# Editing a minibinder against a DUF3293 domain-containing protein

The target is a DUF3293 domain-containing protein from Streptosporangiaceae, possibly a single domain of it: MPVANWQLYQAAVVRLAVDGAWLQVAPAEPGVHAGGFPDPEGRTIHVITAHNPRGRTVPAADNARAHRRLTAELDTLALSWWPAAGGDVTWTHVEESVAVVGLDDDTARRIGARYEQDAVFAWDPRRWRLLECEGDHQVTSGWSVTVPVPMTVPDERGGPA

The starting design is a 77-residue minibinder: MIEIKSVKDPAVFEEAIEAALERFREQPREPLGEVFYSKDGKTVVVKVGDKAYEMSREEFKEFYEELARRIEEIRRQ

Folding the sequences together gives this model.
């Protein structure tokens, strides 16, 4: 995996729609937990995108199709998940994602690898992690949870920008 | 000392919206508040500066949706 892509993923922030309200999770200094974890059982939440396989920009229609495949797969497996998105801190490059509750890391890595992703995120009460999909490398940090500035008025057809 | 107010009171709900909008006007590219969940996950506290607002998960959804509407109105001005 290219070093430049890994560094971008380490700096990324994630938004997820927990019961229809959007939260933003950002990496923080190790040991920092600013805010509350949304799952009372403390289950790991993995964030996975199907967008832009191999880190290459593809047409929006291809990304939408891949995302629909991913959500359909999760539904078939009866997994709990929330709409999500990952992007840079300025929110100018954004990838639609899913936040899946209760997977183990190896399963999340395999799903990410099937969609040709370099990495997935893993969030639990103690840590925010970036997991290499095809390997065992990971980076660990603290985390913060906030209310993001809404980018558009929510509607039934779209997710966040 | 932070007093936690419940948004079940509609006046408190409006106060929470206005606090978040004030934050948005001051720093429009920064997050609007911190989010805390209760141990059982049924309630949410949103902290905006030195103010804190308790809401159910459903009320938090309503808060977010109203905030989005208000910010869209500001952006159109």
């Amino acid at each position: 995996m290219p070093v430049a892509n890994w560094q971008l993923y380490q700096a990324a922030v994630v938004r997820l729609a927990v019961d229809g309200a959007w939260l933003q999770v950002a990496p923080a200094e190790p040991g920092v937990h600013a805010g509350g974890f949304p799952d009372p059982e403390g289950r790991t939440i993995h964030v996975i995108t199907a967008h832009n396989p191999r880190g290459r920009t593809v047409p929006a229609a291809d990304n939408a199709r891949a995302h629909r495949r991913l959500t359909a797969e999760l539904d078939t497996l009866a997994l709990s998940w929330w709409p999500a998105a990952g992007g840079d801190v300025t929110w100018t490059h954004v990838e639609e994602s899913v936040a899946v509750v209760g997977l183990d890391d190896d399963t999340a890595r395999r799903i990410g690898a099937r969609y040709e992703q370099d990495a997935v995120f893993a969030w639990d009460p103690r840590r925010w992690r970036l997991l290499e999909c095809e390997g065992d490398h990971q980076v660990t940090s603290g985390w913060s949870v906030t209310v993001p500035v809404p980018m558009t008025v929510p509607d039934e057809r779209g997710g966040p920008a | 000392m932070i007093e936690i107010k419940s948004v079940k009171d509609p006046a408190v709900f409006e106060e929470a919206i206005e606090a978040a909008l004030e934050r948005f006007r001051e720093q429009p590219r920064e997050p609007l508040g911190e989010v805390f969940y209760s141990k059982d996950g049924k309630t949410v506290v949103v902290k905006v500066g030195d103010k804190a607002y308790e809401m159910s998960r459903e009320e938090f959804k309503e808060f977010y949706e109203e905030l989005a509407r208000r910010i869209e109105e500001i952006r159109r001005q």

All structures and binding outcomes here are computed, and none is measured.

The site combines a strand edge with a largely hydrophobic surface. The binder's second strand makes backbone hydrogen bonds with target Gly36, Val145 and Val147. Alongside it, binder Tyr37, Phe60 and Tyr64 cover a patch that includes target Ala21, Trp22, Leu23 and Val147. The binder's second helix runs from a salt bridge between its Arg57 and target Asp19 to contacts around target Pro150.

Each step edits the incumbent, the best design so far, and is compared with it.

## Step 1: V35I and R75S

Binder Val35, in the second strand, rests against target Leu23 and Val145 through Val147. Binder Arg75, late in the second helix, hydrogen-bonds to the backbone of target Pro150.

The pair is predicted to weaken binding and is dropped. Ile35 loses target Thr146, Val147 and the backbone bond to Val145, while Ser75 makes no lasting contact. The larger isoleucine may disturb strand pairing, though the missing arginine could also matter.

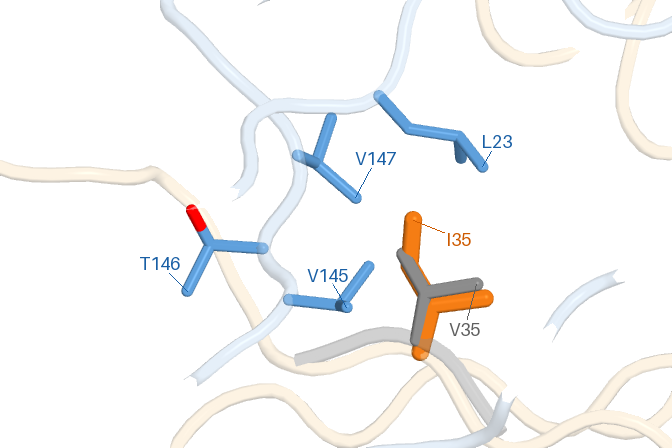
V35I is shown near target Leu23, Val145 and Val147, with the old side chain gray, the new one orange and target residues blue. Throughout, dashed lines are the polar contacts of just the one model drawn; the text goes by what most predictions agree on, which may be fewer bonds.

## Step 2: P28R and Y64V

Binder Pro28, in a loop, grazes target Val149. Binder Tyr64, in the second helix, lies across target Ala21, Trp22, Val147 and Pro150.

The variant scores below the incumbent. Arg28 finds no stable partner, and Val64 only brushes target Ala21 and Trp22. Valine is probably too short to span the surface that the ring covers.

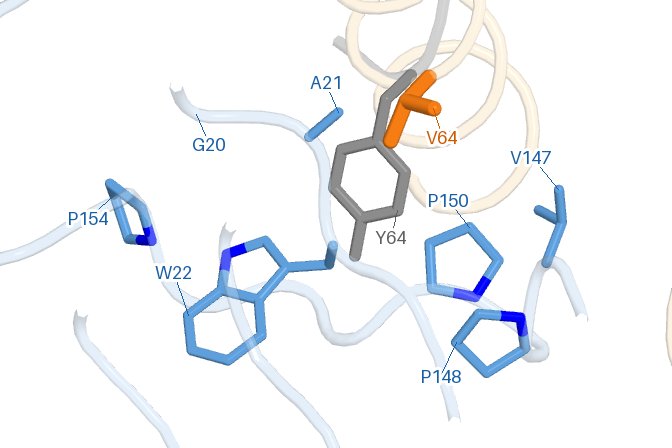
Y64V is shown with target Ala21, Trp22, Val147 and Pro150.

## Step 3: E34F, Y37A and R75E

On the binder's second strand, Glu34 skims target Ala34, Val145 and Thr146, and Tyr37 sits against target Leu23, Phe37 and Pro38. Binder Arg75 bonds to target Pro150.

The modelled interface deteriorates sharply, and the binder can no longer be placed reliably. Losing the ring and reversing the charge at position 75 are both plausible causes.

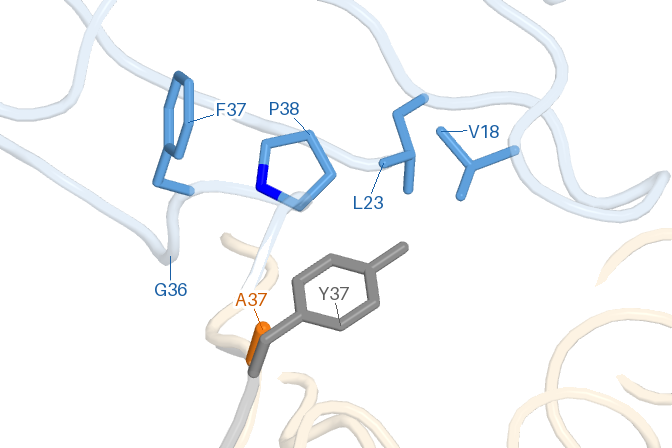
Y37A is shown with target Leu23, Phe37 and Pro38.

## Step 4: Y37F and R75E

Binder Tyr37, beside target Leu23, Phe37 and Pro38, loses only its hydroxyl. Binder Arg75, the partner of target Pro150, again becomes glutamate.

Predicted affinity decreases steeply, with no dependable bound structure. Glutamate cannot replace arginine as a donor to a backbone carbonyl, which may explain the result, but a role for the hydroxyl cannot be excluded.

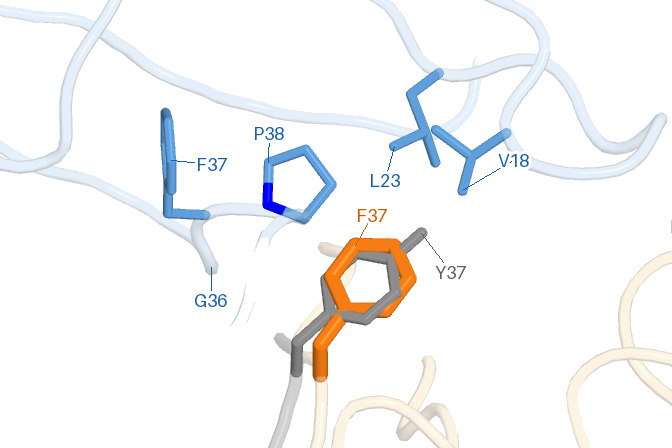
Y37F appears beside target Leu23, Phe37 and Pro38.

## Step 5: P28M, K61T and Y64I

Binder Pro28 lies at the edge of target Val149. On the binder's second helix, Lys61 meets target Gly20, and Tyr64 spans the patch between target Ala21 and Pro150.

The combination is predicted to be severely damaging, and its placement is uncertain. Threonine and isoleucine are both β-branched, so they may destabilize the helix as well as shorten its reach.

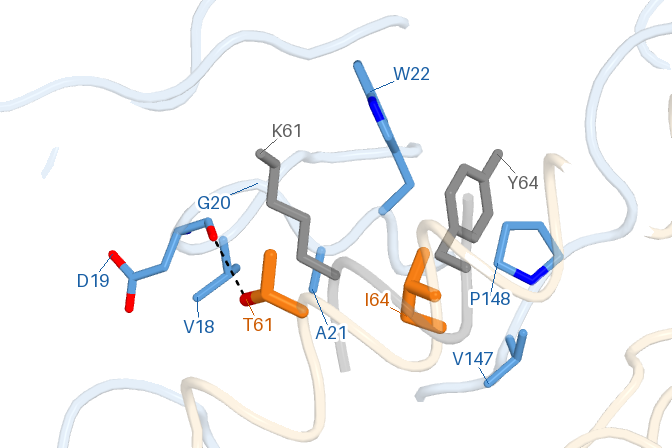
Y64I and K61T are shown with target Gly20, Ala21, Trp22 and Val147.

## Step 6: F24D, E30N and K61S

Binder Phe24, in the first helix, leans on target Val149, which the binder's loop residue Glu30 just reaches. Binder Lys61 contacts target Gly20.

This design scores far below the incumbent and gives no trustworthy contacts. Putting a charge in place of the hydrophobic Phe24 is a likely cost, although it is not tested alone.

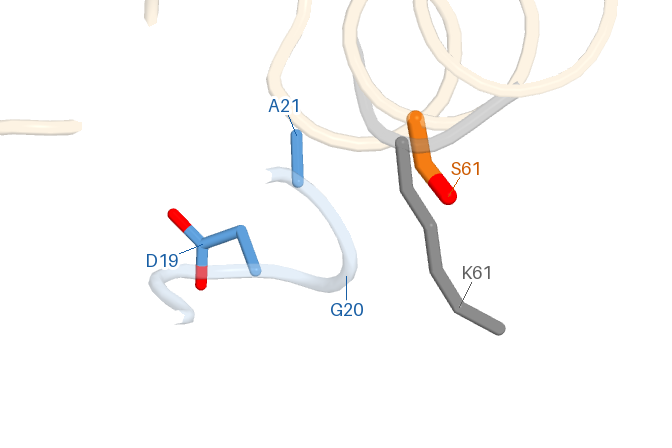
K61S is shown near target Asp19, Gly20 and Ala21.

## Step 7: P31Q, I71L and R75M

Binder Pro31, just before the second strand, touches target Thr146. Binder Ile71 and Arg75 both engage target Pro150 from the second helix.

These edits are predicted to weaken binding greatly, so the starting design remains the incumbent. No clear binding geometry emerges. Glutamine may loosen a loop that proline restrains, and methionine cannot supply arginine's hydrogen bond.

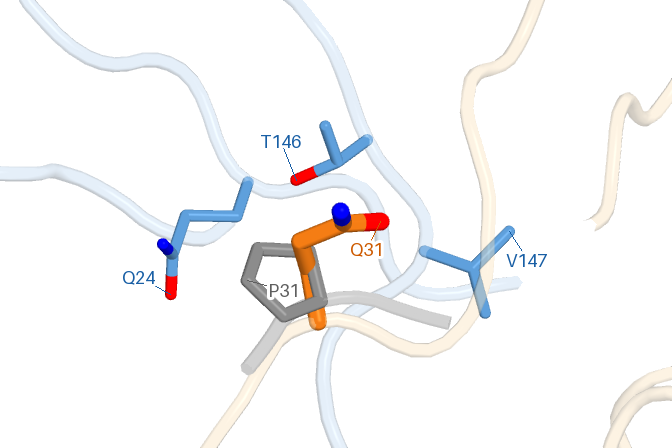
P31Q is shown with target Gln24, Thr146 and Val147.

## Step 8: Y64F

Binder Tyr64, against target Ala21, Trp22, Val147 and Pro150, gives up its hydroxyl.

Predicted affinity increases, and this variant becomes the incumbent. Phe64 touches the same residues, so the contacts do not explain the gain. The ring appears sufficient for this mostly nonpolar patch.

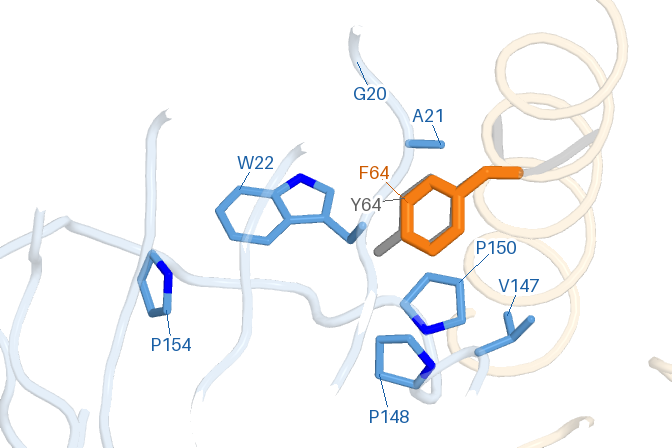
Y64F appears among target Ala21, Trp22, Val147 and Pro150.

## Step 9: G33A, E34T and F64Y

Binder Gly33 pairs through its backbone with target Val147, and binder Glu34 lightly contacts target Val145 and Thr146. Binder Phe64, on the patch around target Trp22, returns to tyrosine.

The modelled interface improves, and all three edits carry forward. Ala33 keeps the backbone bond and adds packing against target Val147, although binder Leu32 and Val35 lose theirs. Thr34 makes only glancing contacts, and Tyr64 keeps the ring's partners.

Since tyrosine alone scores below phenylalanine, the gain probably comes from the strand edits. Alanine adds a methyl group and restricts the backbone, while threonine favors strand geometry.

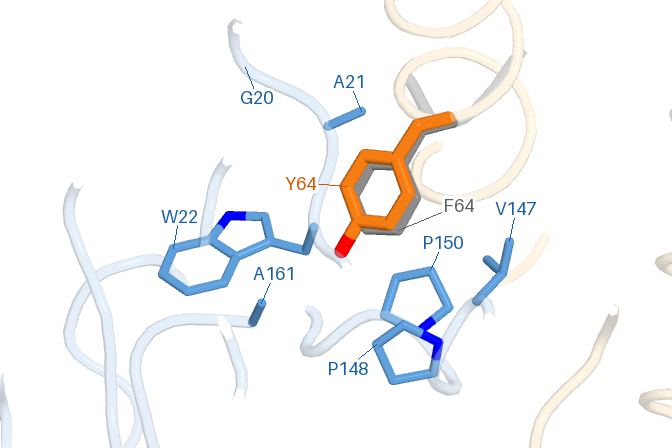
F64Y is shown with target Ala21, Trp22, Val147 and Pro150.

## Step 10: A20L and Q27N

Neither binder Ala20, in the first helix, nor binder Gln27, in the following loop, has a consistent contact with the target.

The pair is predicted to be advantageous and joins the incumbent. Leu20 reaches target Val147, binder Leu67 now meets target Pro150, and Asn27 stays out of contact. Added hydrophobic coverage by leucine is the likelier explanation, though the edits are not separated.

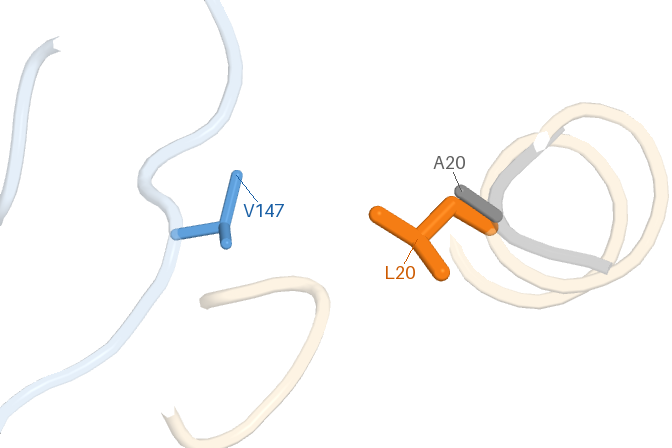
A20L is shown with target Val147.

## Step 11: P28G and Y37E

Binder Pro28 brushes target Val149, while binder Tyr37 covers target Leu23, Phe37 and Pro38.

Predicted affinity decreases markedly, and no reliable complex results. A carboxylate probably suits these nonpolar neighbors poorly, and glycine may make the loop too flexible.

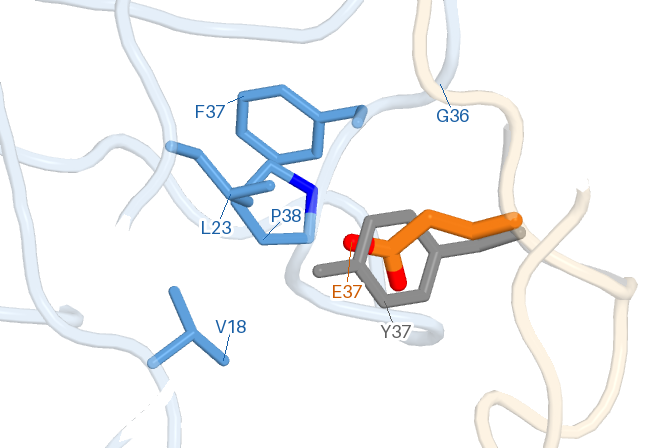
Y37E is shown beside target Leu23, Phe37 and Pro38.

## Step 12: G41F and Y64V

Binder Gly41, in a loop, just reaches target Pro40. Binder Tyr64 bridges target Ala21, Trp22, Val147 and Pro150.

The result scores below the incumbent. Phe41 gains contact with target Pro38, Asp39 and Pro40, but Val64 only grazes target Trp22. Binder Tyr37 trades target Leu23 for Gly36, and binder Arg57 loses its bond to target Pro38. The new peripheral packing apparently cannot offset these losses.

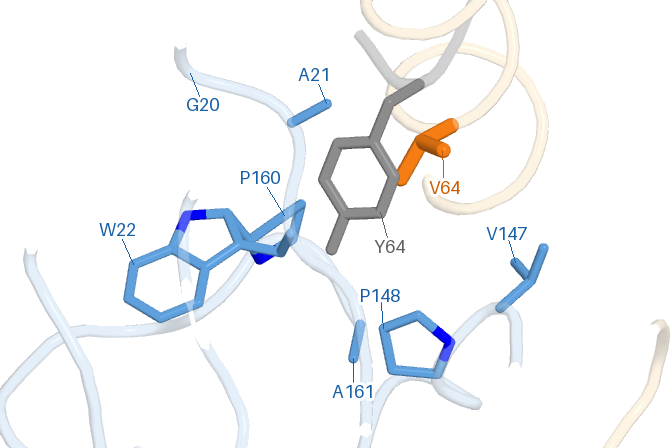
Y64V appears with target Ala21, Trp22 and Val147.

## Step 13: E30K, T34E and Y64H

Binder Glu30 skims target Val149, and binder Thr34 skims target Ala34, Gly35, Val145 and Thr146. Binder Tyr64 extends from target Ala21 and Trp22 to Val147 and Pro150.

The set is predicted to be strongly damaging. Lys30 and Glu34 remain marginal contacts, while His64 retains only target Ala21 and Trp22. The smaller, more polar ring may contribute, as may the two charge changes.

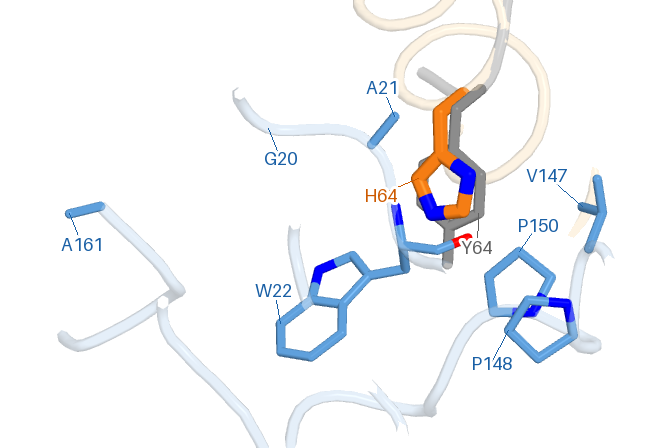
Y64H is shown with target Ala21, Trp22, Val147 and Pro150.

## Step 14: V35M, F60Y and I71K

Binder Val35 contacts target Leu23, Thr146 and Val147 in the current incumbent. On the binder's second helix, Phe60 covers target Ala21, Leu23 and Val147, and Ile71 meets target Pro150.

The modelled interface deteriorates badly. Met35 keeps the strand bonds and adds packing with target Val145. Tyr60 bonds to the backbone of target Trp22 but leaves Leu23, and Lys71 lies along target Val149 and Pro150. Among other shifts, binder Tyr64 loses target Ala21 and binder Arg75 loses its hydrogen bond. Burying polar groups on this surface may cost more than the new contacts return.

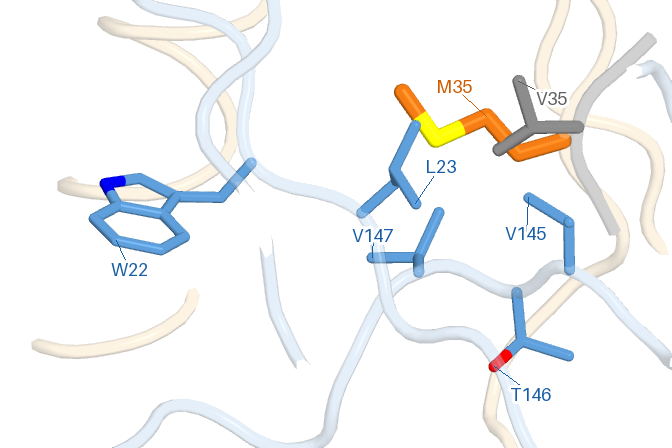
V35M is shown with target Leu23, Val145, Thr146 and Val147.

## Step 15: E30K and T34E

Binder Glu30, near target Val149, and binder Thr34, near target Ala34, Gly35, Val145 and Thr146, change as in step 13, now with Tyr64 retained.

The variant scores far below the incumbent, so the histidine is not needed for a large loss. Glu34 loses faint contacts with target Ala34 and Gly35, too little to explain the outcome. Electrostatics or reduced strand propensity may be responsible.

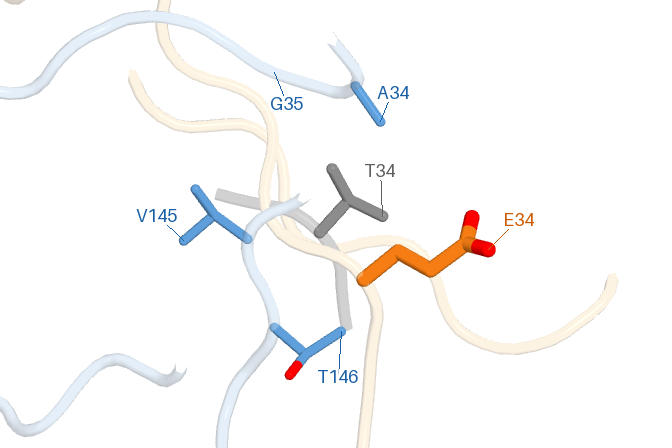
T34E is shown with target Ala34, Gly35, Val145 and Thr146.

## Step 16: D40T and F60I

Binder Asp40, in a loop, lightly touches target Pro40. Binder Phe60 rests on target Ala21, Leu23 and Val147.

The pair is predicted to weaken binding substantially. Thr40 stays peripheral, Ile60 keeps only target Ala21, and binder Tyr64 loses target Val147. Binder Tyr37 and Arg57 gain packing with target Val18 and Asp19, respectively, but this probably cannot replace the ring's coverage.

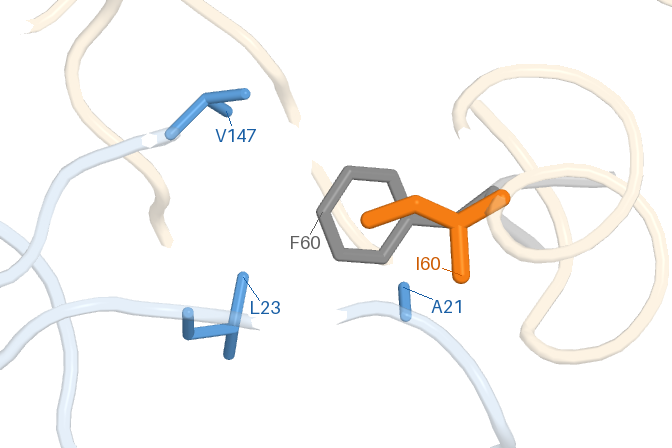
F60I is shown with target Ala21, Leu23 and Val147.

## Step 17: D40A and R75M

Binder Asp40 borders target Pro40, and binder Arg75 donates a hydrogen bond to the backbone of target Pro150.

Predicted affinity decreases sharply, and the incumbent stands. Ala40 keeps the slight contact, while Met75 has no persistent partner. The lost bond is a plausible cause, but Asp40 may also stabilize its own loop, since both designs that replace it fare poorly.

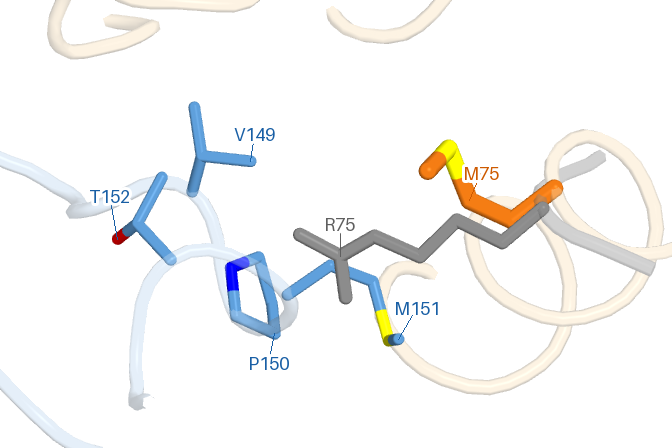
R75M is shown with target Val149, Pro150, Met151 and Thr152.

## The design with A20L, Q27N, G33A and E34T

The best design is the incumbent from step 10, which scores far above the start and has a confidently predicted interface: MIEIKSVKDPAVFEEAIEALLERFRENPREPLATVFYSKDGKTVVVKVGDKAYEMSREEFKEFYEELARRIEEIRRQ

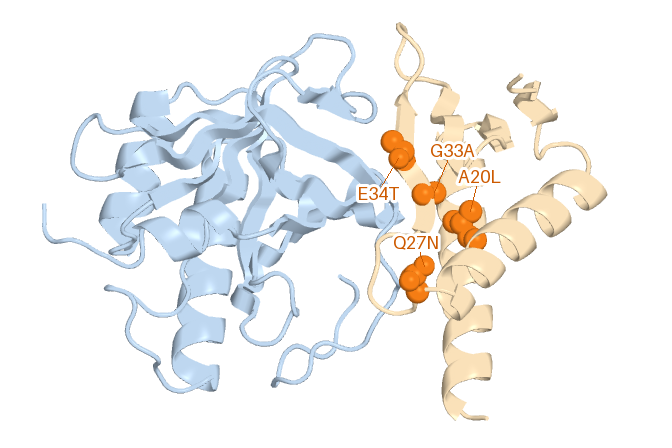
The whole final complex shows the target in pale blue and the binder in pale orange, with side chains that differ from the start as orange spheres.

## What the target wants from a binder

The predictions favor a binder strand whose residues 32, 33 and 35 pair with the backbone of target Val147, Val145 and Gly36. The preferred run is binder Ala33, Thr34 and Val35, a small side chain followed by two compact β-branched ones.

Around that strand they favor nonpolar coverage. Aromatic rings at binder positions 37, 60 and 64 cover the patch around target Leu23 and Val147. Position 64 accepts tyrosine or phenylalanine, with phenylalanine ahead in the only direct comparison and untested in the final design. Binder Leu20 and Phe24 cover target Val147 and Val149, while binder Leu67, Ala68 and Ile71 surround target Pro150.

At the edges, the favored designs keep binder Arg57 against target Asp19 and binder Arg75 against the Pro150 backbone. Every design lacking Arg75 scores lower, though each carries other edits.

The predictions argue against shrinking the aromatic side chains, putting charged or polar groups at the hydrophobic contacts, and combining E30K with T34E. These warnings all come from grouped edits, so they apply more firmly to the combinations than to any single residue.